# Fitting a nanobody to the helical face of an L7Ae protein

The surface covered by this nanobody was mostly helical: a helix near the target's N-terminus, the loop leading into it, and parts of two helices from later in the chain. It offered a mixture of hydrophobic, small polar and charged side chains. The target was a ribosomal protein L7Ae family protein from Clostridia, possibly a single domain of it.

Target sequence: MKPDKVLSLLGLSKKAGKIESGNFCVEKAVKAGKAYLVLIANDASANTKKDIENMCSYYEVPWKFYGDKDSLGTAIGNEYRVCVALTDEGFAKAIEKLL

Starting nanobody: EVQLVESGGGLVKPGGSLRLSCAASGFPFEDAAAAWFRQAPGKEREFVSAILRDGSTYYADSVKGRFTISRDNAKNSLYLQMNSLRAEDTAVYYCAAANYPPKYKRLAYWGQGTLVTVSS

Folding the sequences together gives this model.
């Protein structure tokens, strides 16, 4: 399988220090106004999905389901990750075009 | 040892052009996604442009139409052609590369980036 474009851009964003991952860090970034796009793993629990969706809607942060916990984690060099937040607006827009 | 070395920065007047280069070594550059970021004094580092393994390119809105990213895999090099430069483009420019899928190893910057100053 050839490189997934979204996951490749996530890897670059992580390299630049522009990714927050996991419920706590994503929540912190969203509430602080630093998150420009949130990706949620398709295999996250229903409660996790609903909590993140509601939070992002309240703070008016775009969000999308993408990949799974394994692929999101691997893209940023980590274990499983239920969600990631992109904290660079330009990167977030670039990724959003592919969704 | 992974190494990325930026060059080509300098002082240029508004409306001018510069071409930045990034020499990569110590990893299979042809398999990597590569990008330029910049950091202006007192500001956070921000995304400028990316080029993926398949040649797909992405640009921040602030540089689209003025900057062109490219790569030469035979020379392990990444480039940024910057045209119609503005004062707000003043920053230290950094290159970065990332491979997918395997490793979370961080690429280290070797050196200090390359300074671009756009001033009258």
């Amino acid at each position: 399988m050839k490189p997934d474009k979204v996951l490749s851009l996530l890897g670059l964003s992580k390299k630049a220090g522009k990714i927050e991952s996991g419920n706590f860090c994503v929540e912190k970034a969203v509430k602080a106004g630093k998150a420009y796009l949130v990706l949620i793993a398709n295999d996250a629990s229903a409660n996790t999905k609903k909590d993140i969706e509601n939070m992002c809607s309240y703070y008016e942060v775009p969000w999308k389901f993408y990949g799974d916990k394994d692929s999101l984690g691997t893209a940023i060099g980590n274990e499983y990750r239920v969600c990631v937040a992109l904290t660079d607006e330009g990167f977030a827009k670039a990724i959003e075009k592919l969704l | 040892e992974v190494q990325l070395v930026e060059s080509g920065g300098g002082l240029v007047k508004p409306g001018g052009s510069l071409r930045l280069s990034c020499a990569a070594s110590g990893f299979p550059f042809e398999d990597a996604a590569a990008a330029w970021f910049r950091q202006a004094p007192g500001k956070e580092r921000e995304f400028v442009s990316a080029i993926l393994r398949d040649g797909s390119t992405y640009y921040a809105d602030s540089v689209k139409g003025r900057f062109t990213i490219s790569r030469d895999n035979a020379k392990n090099s990444l480039y940024l052609q910057m045209n119609s430069l503005r004062a707000e483009d003043t920053a230290v420019y950094y290159c970065a590369a990332a491979n997918y899928p395997p490793k979370y190893k961080r690429l280290a910057y070797w050196g200090q980036g390359t300074l671009v100053t756009v001033s009258s």

Every structure and binding verdict here was predicted by computation, not measured. In each round, a script mutated the working design, meaning the best nanobody so far, and the variant was compared with it. CDR1, CDR2 and CDR3 are the nanobody's variable loops, which sit on its framework.

## Round 1: Tyr58→Leu

In the nanobody's CDR2, Tyr58 rested against target Ala94 and Leu98. The leucine variant was predicted to bind more tightly and became the working design.

Leu58 kept both contacts and added target Leu9, suggesting that a branched aliphatic side chain suited this hydrophobic patch. Elsewhere, binder Tyr100 gained target Ser8 and Thr74, while binder Ala33 and Ala35 loosened from target Leu12.

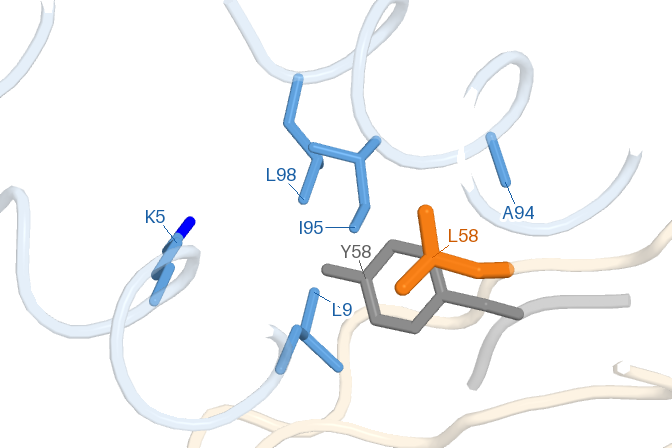
Tyr58→Leu near target Leu9, Ala94 and Leu98, with the old side chain gray, the new one orange and target residues blue. The close-ups each come from a single predicted structure, whose polar contacts are dashed; the text follows the consensus of the predictions, so the two can differ.

## Round 2: Leu52→Tyr + Pro102→Asn

Leu52 in CDR2 lay against target Lys5 and Leu9, and Pro102 in CDR3 grazed target Thr74. The pair scored far below the working design and was discarded.

No reliable complex emerged. Tyrosine may have been too bulky, or losing proline may have slackened CDR3.

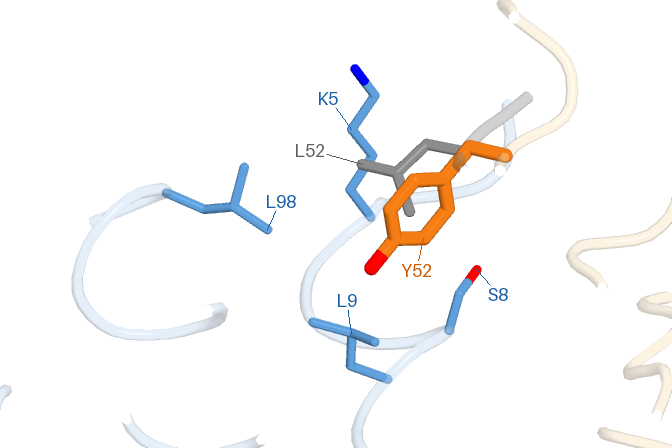
Leu52→Tyr beside target Lys5, Ser8, Leu9 and Leu98.

## Round 3: Leu52→Ile + Tyr100→Ala + Pro101→Arg

Leu52 touched target Lys5 and Leu9. In CDR3, Tyr100 spanned target Leu7, Ser8, Thr74 and Ala75, while Pro101 skimmed that threonine. The mutations were predicted to be deleterious and were dropped.

Ile52 preserved the leucine's contacts, but Ala100 reached only target Ser8, and Arg101 found no lasting partner. Removing a ring that bridged two helices was a plausible cost.

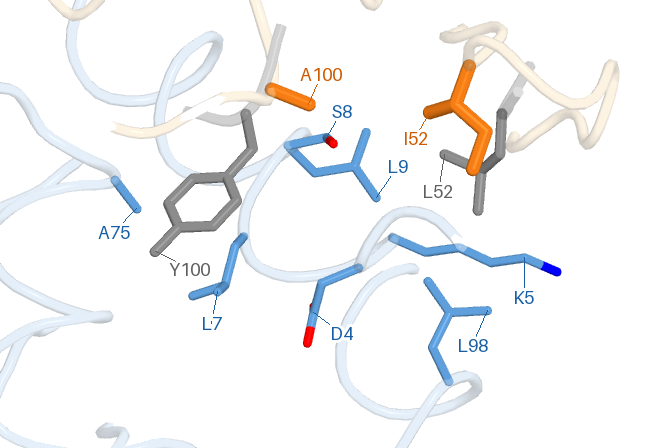
Tyr100→Ala and Leu52→Ile with target Lys5, Leu7, Ser8, Leu9 and Ala75.

## Round 4: Arg106→Leu + Leu107→Ile + Ala108→Glu

Late in CDR3, Arg106 had no stable contact, Leu107 met target Gly11, Lys14 and Ile76, and Ala108 met target Lys15. This combination was computed to be favorable and was carried forward.

The Leu106 backbone hydrogen-bonded to target Lys15, which Ile107 and Glu108 only brushed. Binder Ala35, Ala98 and Pro102 settled onto target Leu12, Gly11 and Thr74, respectively, so the benefit may have come from better overall seating.

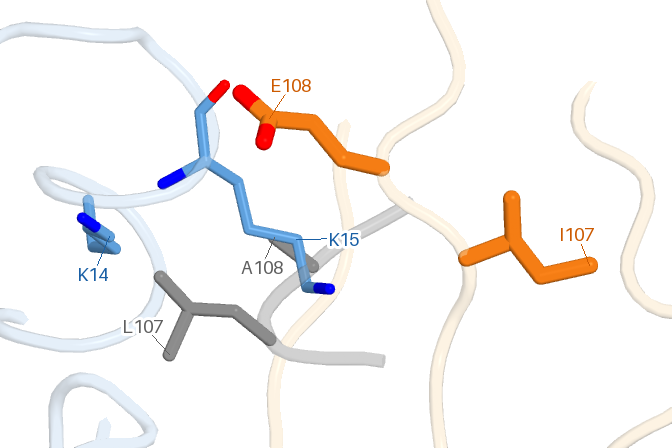
Leu107→Ile and Ala108→Glu near target Lys14 and Lys15, with the old binder overlaid on the new pose.

## Round 5: Ala98→Phe + Pro101→Val + Glu108→Thr

Within CDR3, Ala98 sat on target Gly11 and Leu12, Pro101 lacked a consistent partner, and Glu108 grazed target Lys15. The variant was predicted to bind more weakly and was set aside.

The nanobody shifted, with Phe98 on target Leu12 and Lys15 and Val101 on target Met1 and Pro3. Losses elsewhere, including binder Glu44's salt bridge to target Lys18, perhaps outweighed those gains.

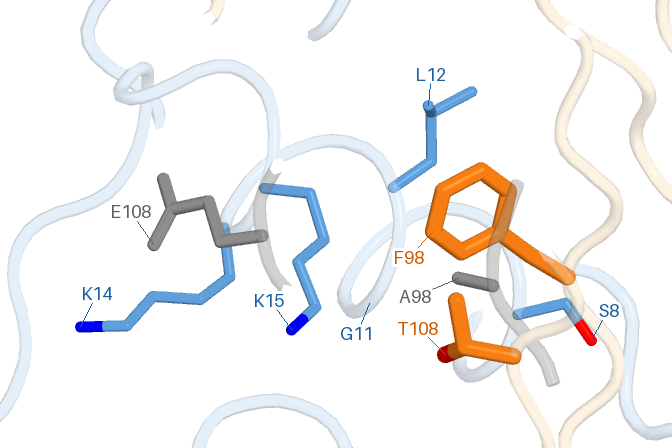
Ala98→Phe and Glu108→Thr alongside target Gly11, Leu12, Lys14 and Lys15.

## Round 6: Ala33→Ile + Asn99→Leu

Ala33 in CDR1 lightly touched target Ser8 and Leu12, and Asn99 in CDR3 just reached the same serine. These mutations were expected to hurt badly, leaving the working design unchanged.

The variant could not be placed with confidence, so contacts offered no explanation.

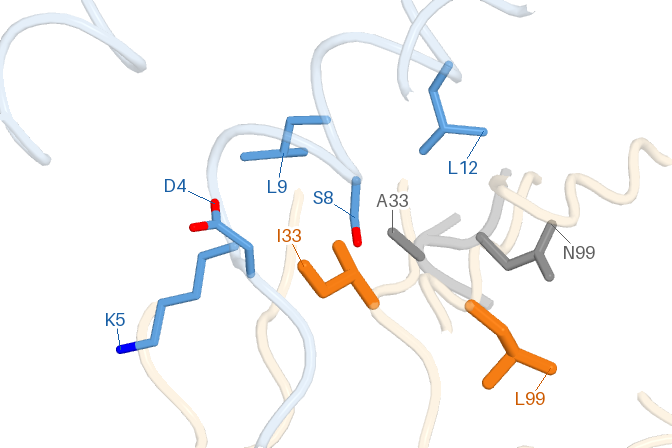
Ala33→Ile and Asn99→Leu near target Ser8, Leu9 and Leu12.

## Round 7: Leu52→Ile + Pro102→Thr + Leu106→Ile

Leu52 contacted target Lys5 and Leu9, Pro102 leaned on target Thr74, and Leu106 made its backbone hydrogen bond to target Lys15. The trio was predicted to be strongly deleterious and was rejected.

Ile52 held the same partners, Thr102 had no persistent contact, and Ile106 met target Gly77. Binder Tyr100 lost target Leu7 and Thr74, suggesting that CDR3 had been unseated.

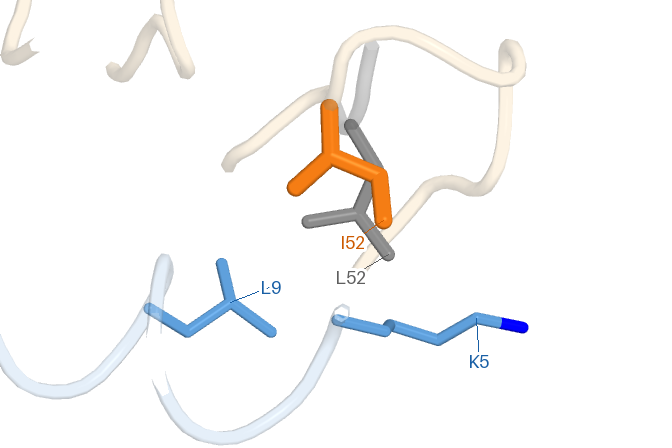
Leu52→Ile next to target Lys5 and Leu9.

## Round 8: Pro101→Val

Pro101 in CDR3 had no sustained contact with the target. Valine alone scored far below the working design and was not adopted.

The model gave no dependable binding orientation. Proline restricts the backbone and may have supported the loop in this particular sequence.

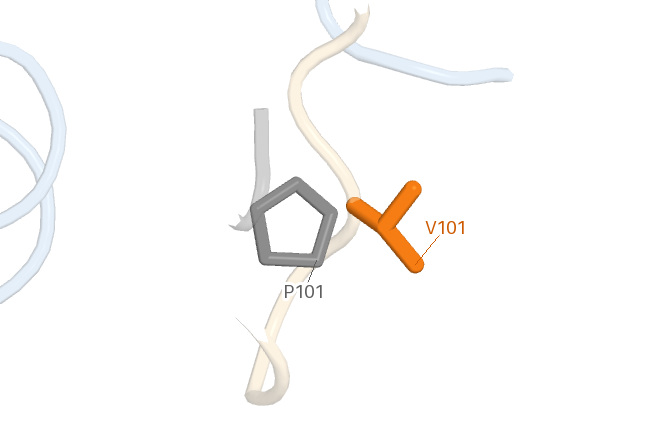
Pro101→Val, with no target residue close enough to draw.

## Round 9: Ala35→Glu + Ala96→Lys + Tyr100→Phe

Target Leu12 was contacted by Ala35 in CDR1 and, faintly, by Ala96 in CDR3. Binder Tyr100 covered target Leu7, Thr74 and Ala75. Predicted to bind far more weakly, the variant was abandoned.

It had no trustworthy pose. Two charges beside a leucine could have been costly to bury, although the missing tyrosine hydroxyl might also have mattered.

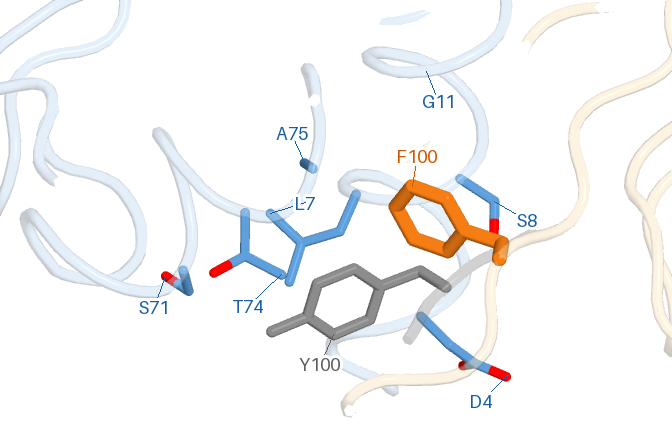
Tyr100→Phe near target Leu7, Thr74 and Ala75, with the variant overlaid on the earlier pose.

## Round 10: Ala34→Leu + Ala98→Phe

Ala34 in CDR1 skimmed target Leu12, while Ala98 rested on target Gly11 and Leu12. The pairing was computed to be unfavorable and was dropped.

Leu34 made no lasting contact, and Phe98 met target Leu12 and Lys15. The pose shifted with the same losses as in round 5, pointing to the shared phenylalanine as the likely cause of the movement.

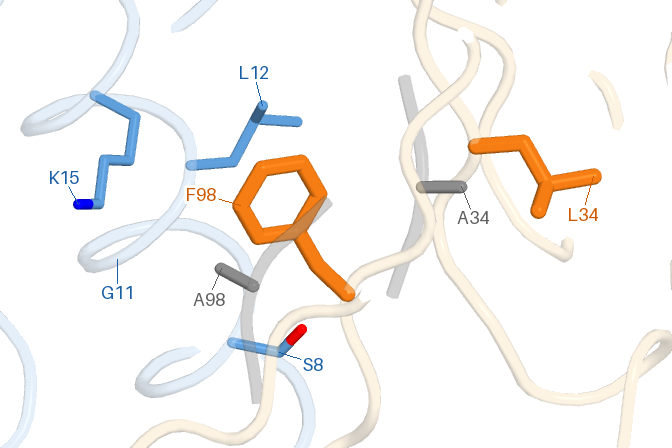
Ala98→Phe and Ala34→Leu with target Ser8, Gly11, Leu12 and Lys15.

## Round 11: Pro102→Val

Pro102 in CDR3 lay against target Thr74. Replacing it was expected to hurt greatly, so proline stayed.

Val102 scarcely reached that threonine, and binder Leu106 lost its hydrogen bond to target Lys15. Because valine retained a hydrophobic character, the ring's shape or rigidity probably mattered, consistent with rounds 2 and 7.

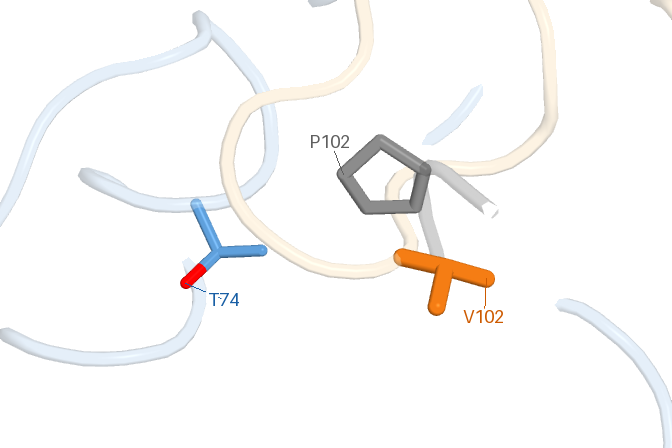
Pro102→Val beside target Thr74.

## Round 12: Ala33→Val + Ala34→Leu

Both CDR1 alanines brushed target Leu12, and Ala33 also grazed target Ser8. The variant scored far below the working design and went no further.

Val33 gained packing against target Lys5, Ser8 and Leu9, but Leu34 again found no partner. Binder Ala35, Phe37 and Leu52 each lost a hydrophobic contact, so the extra bulk may have disturbed neighboring packing.

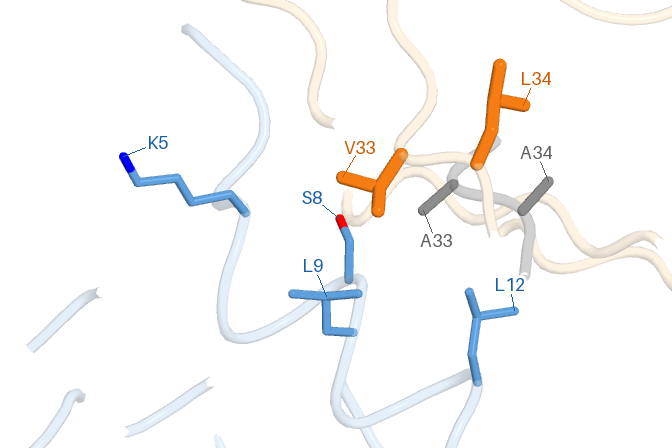
Ala33→Val and Ala34→Leu near target Lys5, Ser8, Leu9 and Leu12.

## Round 13: Leu58→Tyr + Tyr59→His + Ala97→Asp

In CDR2, Leu58 touched target Leu9 and Ala94, and Tyr59 skimmed the latter. Ala97 in CDR3 grazed target Leu12 and Lys15. The set was predicted to be deleterious and was discarded.

Tyr58 lost target Leu9, mirroring round 1 and possibly explaining part of the decline. His59 had no stable contact, and Asp97 formed no salt bridge with the nearby lysine.

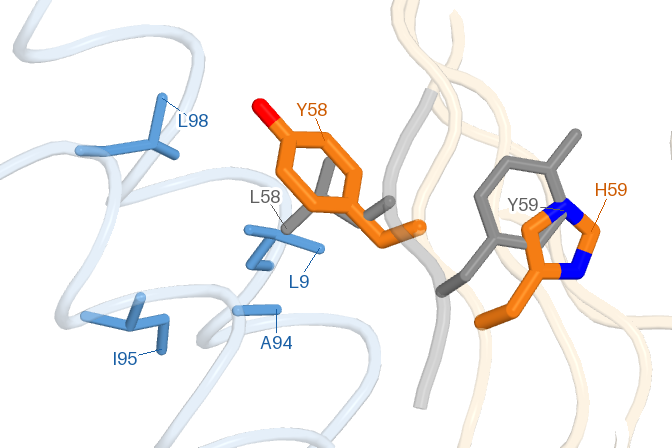
Leu58→Tyr and Tyr59→His alongside target Leu9, Ala94, Ile95 and Leu98.

## Round 14: Ala34→Ser + Ala50→Leu + Ala98→Ser

Ala34 marginally contacted target Leu12, as Ala50 in CDR2 did target Leu9. Binder Ala98 sat on target Gly11 and Leu12. The mutations were computed to be highly unfavorable, and none was kept.

No convincing complex was found. Hydroxyls facing a hydrophobic surface, or crowding at position 50, could have been responsible.

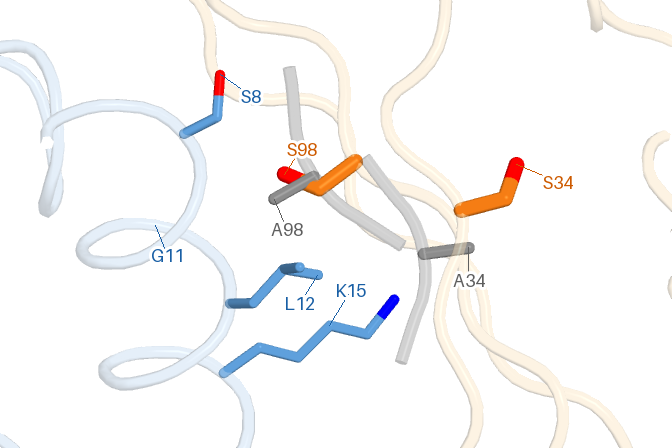
Ala98→Ser and Ala34→Ser with target Ser8, Gly11, Leu12 and Lys15.

## Round 15: Ala33→Ile + Ala98→Phe

Ala33 only just reached target Ser8 and Leu12, while Ala98 lay on target Gly11 and Leu12. Together, the replacements were predicted to bind more tightly, giving a new working design.

The pose shifted, with Ile33 against target Ser8 and Leu9 and Phe98 against target Leu12 and Lys15. Framework Phe37 and Phe47 gained target Lys15 and Leu12, respectively, and binder Asp31 reached target Pro3.

Each mutation had previously appeared in poorer variants. The contacts lost in rounds 5 and 10 disappeared here too, but isoleucine may have compensated by filling space in the shifted arrangement.

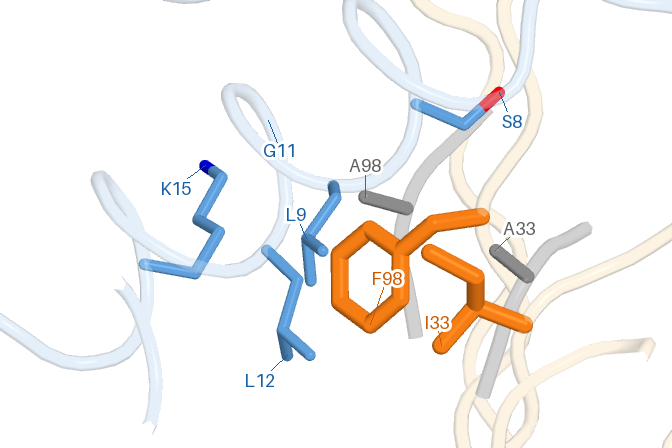
Ala98→Phe and Ala33→Ile near target Ser8, Leu9, Leu12 and Lys15.

## Round 16: Leu58→Gln + Phe98→Ser + Asn99→Tyr

Leu58 now rested on target Gly90 and Phe91, Phe98 on target Leu12 and Lys15, and Asn99 on target Pro3. This variant scored far below the working design and was rejected.

Its placement was uncertain. Making two hydrophobic contact residues polar probably removed useful packing.

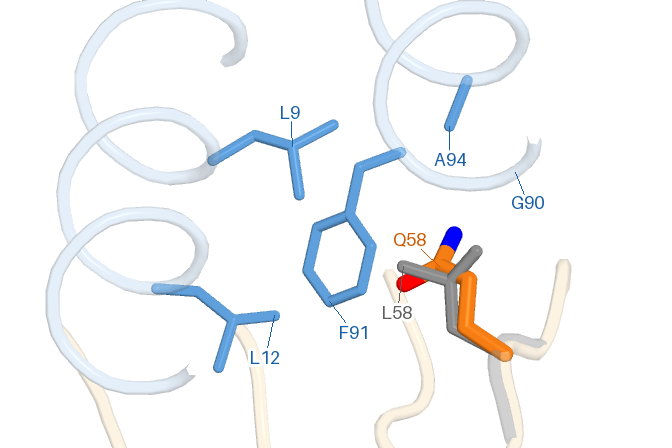
Leu58→Gln near target Gly90, Phe91 and Ala94, with the variant superposed on the earlier pose.

## Round 17: Arg53→Ile + Phe98→Glu

Arg53 in CDR2 hydrogen-bonded to the backbone of target Pro3 and lay along target Lys5. Binder Phe98 covered target Leu12 and Lys15. The pair was expected to hurt severely and was dropped.

Ile53 merely grazed target Pro3. Glu98 made a salt bridge to target Lys15 and touched target Leu12, hydrogen-bonding to its backbone. These bonds apparently could not repay the combined loss of the aromatic ring and the arginine's contacts.

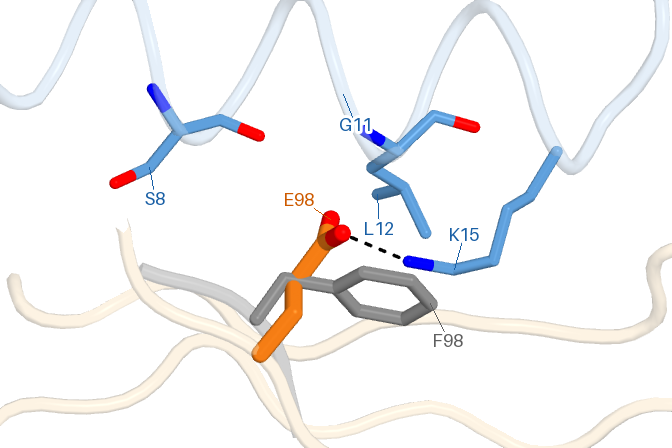
Phe98→Glu beside target Ser8, Gly11, Leu12 and Lys15.

## Round 18: Asn99→Leu + Pro101→Val

In CDR3, Asn99 leaned on target Pro3, which Pro101 touched only lightly. The mutations were predicted to be beneficial, and both joined the working design.

Leu99 kept that contact, Val101 covered target Met1 and Pro3, and binder Lys105 gained a salt bridge to target Asp70. Val101 had been strongly unfavorable alone in round 8, and Leu99 had featured in round 6's poor variant. The shifted pose, with Ile33 present, may have let these hydrophobic residues exploit the target's N-terminal loop.

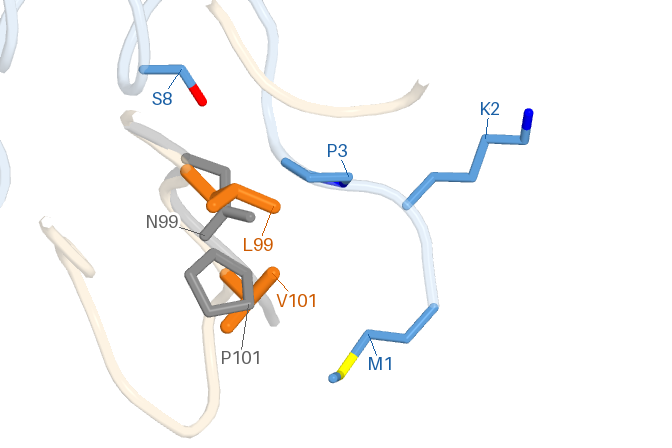
Asn99→Leu and Pro101→Val with target Met1, Lys2, Pro3 and Ser8.

## Round 19: Asp31→Val + Leu58→Ser + Phe98→Met

Asp31 in CDR1 formed a salt bridge with target Lys2 and touched target Pro3. Binder Leu58 met target Gly90, Phe91 and Ala94, and binder Phe98 met target Gly11, Leu12 and Lys15. The variant was predicted to bind far more weakly and was discarded.

No credible pose remained, perhaps because a charge pair and two packing sites were altered at once.

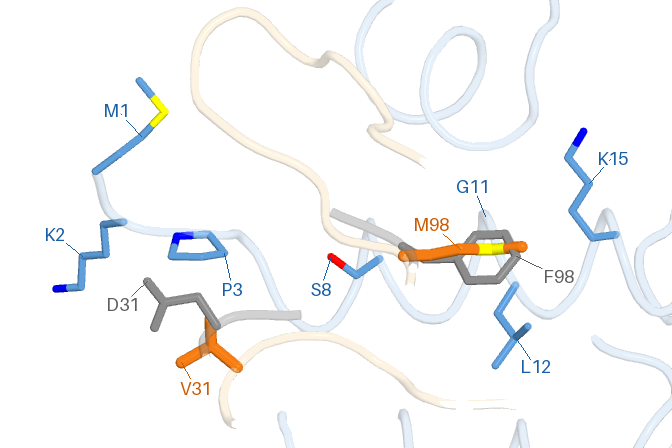
Phe98→Met and Asp31→Val near target Lys2, Pro3, Leu12 and Lys15.

## The final design

The best design came from round 18 and was predicted to bind far more tightly than the starting nanobody, with a confidently modeled interface. It carried Ala33→Ile + Tyr58→Leu + Ala98→Phe + Asn99→Leu + Pro101→Val + Arg106→Leu + Leu107→Ile + Ala108→Glu.

Final sequence: EVQLVESGGGLVKPGGSLRLSCAASGFPFEDAIAAWFRQAPGKEREFVSAILRDGSTLYADSVKGRFTISRDNAKNSLYLQMNSLRAEDTAVYYCAAFLYVPKYKLIEYWGQGTLVTVSS

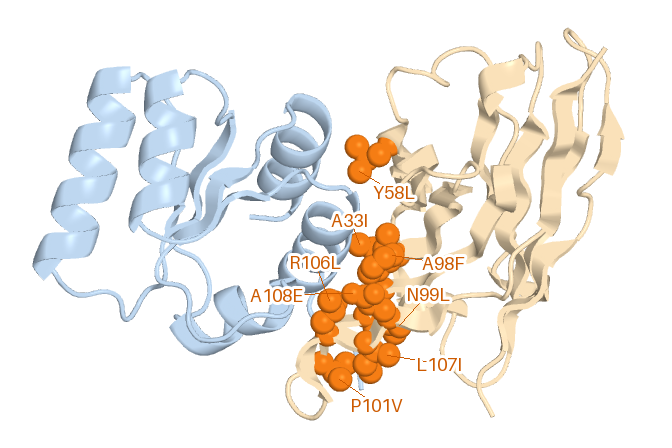
The final complex, with the target pale blue, the binder pale orange and side chains that differ from the start shown as orange spheres.

## What this target wants from a binder

The predictions favored hydrophobic coverage of the target's first helix, from Ser8 to Ala16. Branched Ile33 and aromatic Phe98 supplied it as a pair on the binder, supported by Phe37, Phe47, Leu52 and Leu106. Leucine was preferred to tyrosine at binder position 58, which finished against target Gly90, Phe91 and Ala94.

In CDR3, the favored design had aromatic Tyr100 bridging target Leu7 and the helix bearing Thr74, plus proline at position 102. With Ile33 and Phe98 installed, hydrophobic Leu99 and Val101 suited the patch at target Met1 and Pro3. Complementary charges completed the interface, with binder Asp31, Lys105 and Glu108 meeting target Lys2, Asp70 and Lys15, respectively.

The predictions disfavored replacing binder Pro102, along with combinations that put charged or polar side chains near target Leu12, made binder position 58 polar, or changed binder Ala34, Leu52 or Tyr100. Most of that evidence came from grouped mutations, and a side chain's predicted value often appeared to depend on its neighbors and on the pose.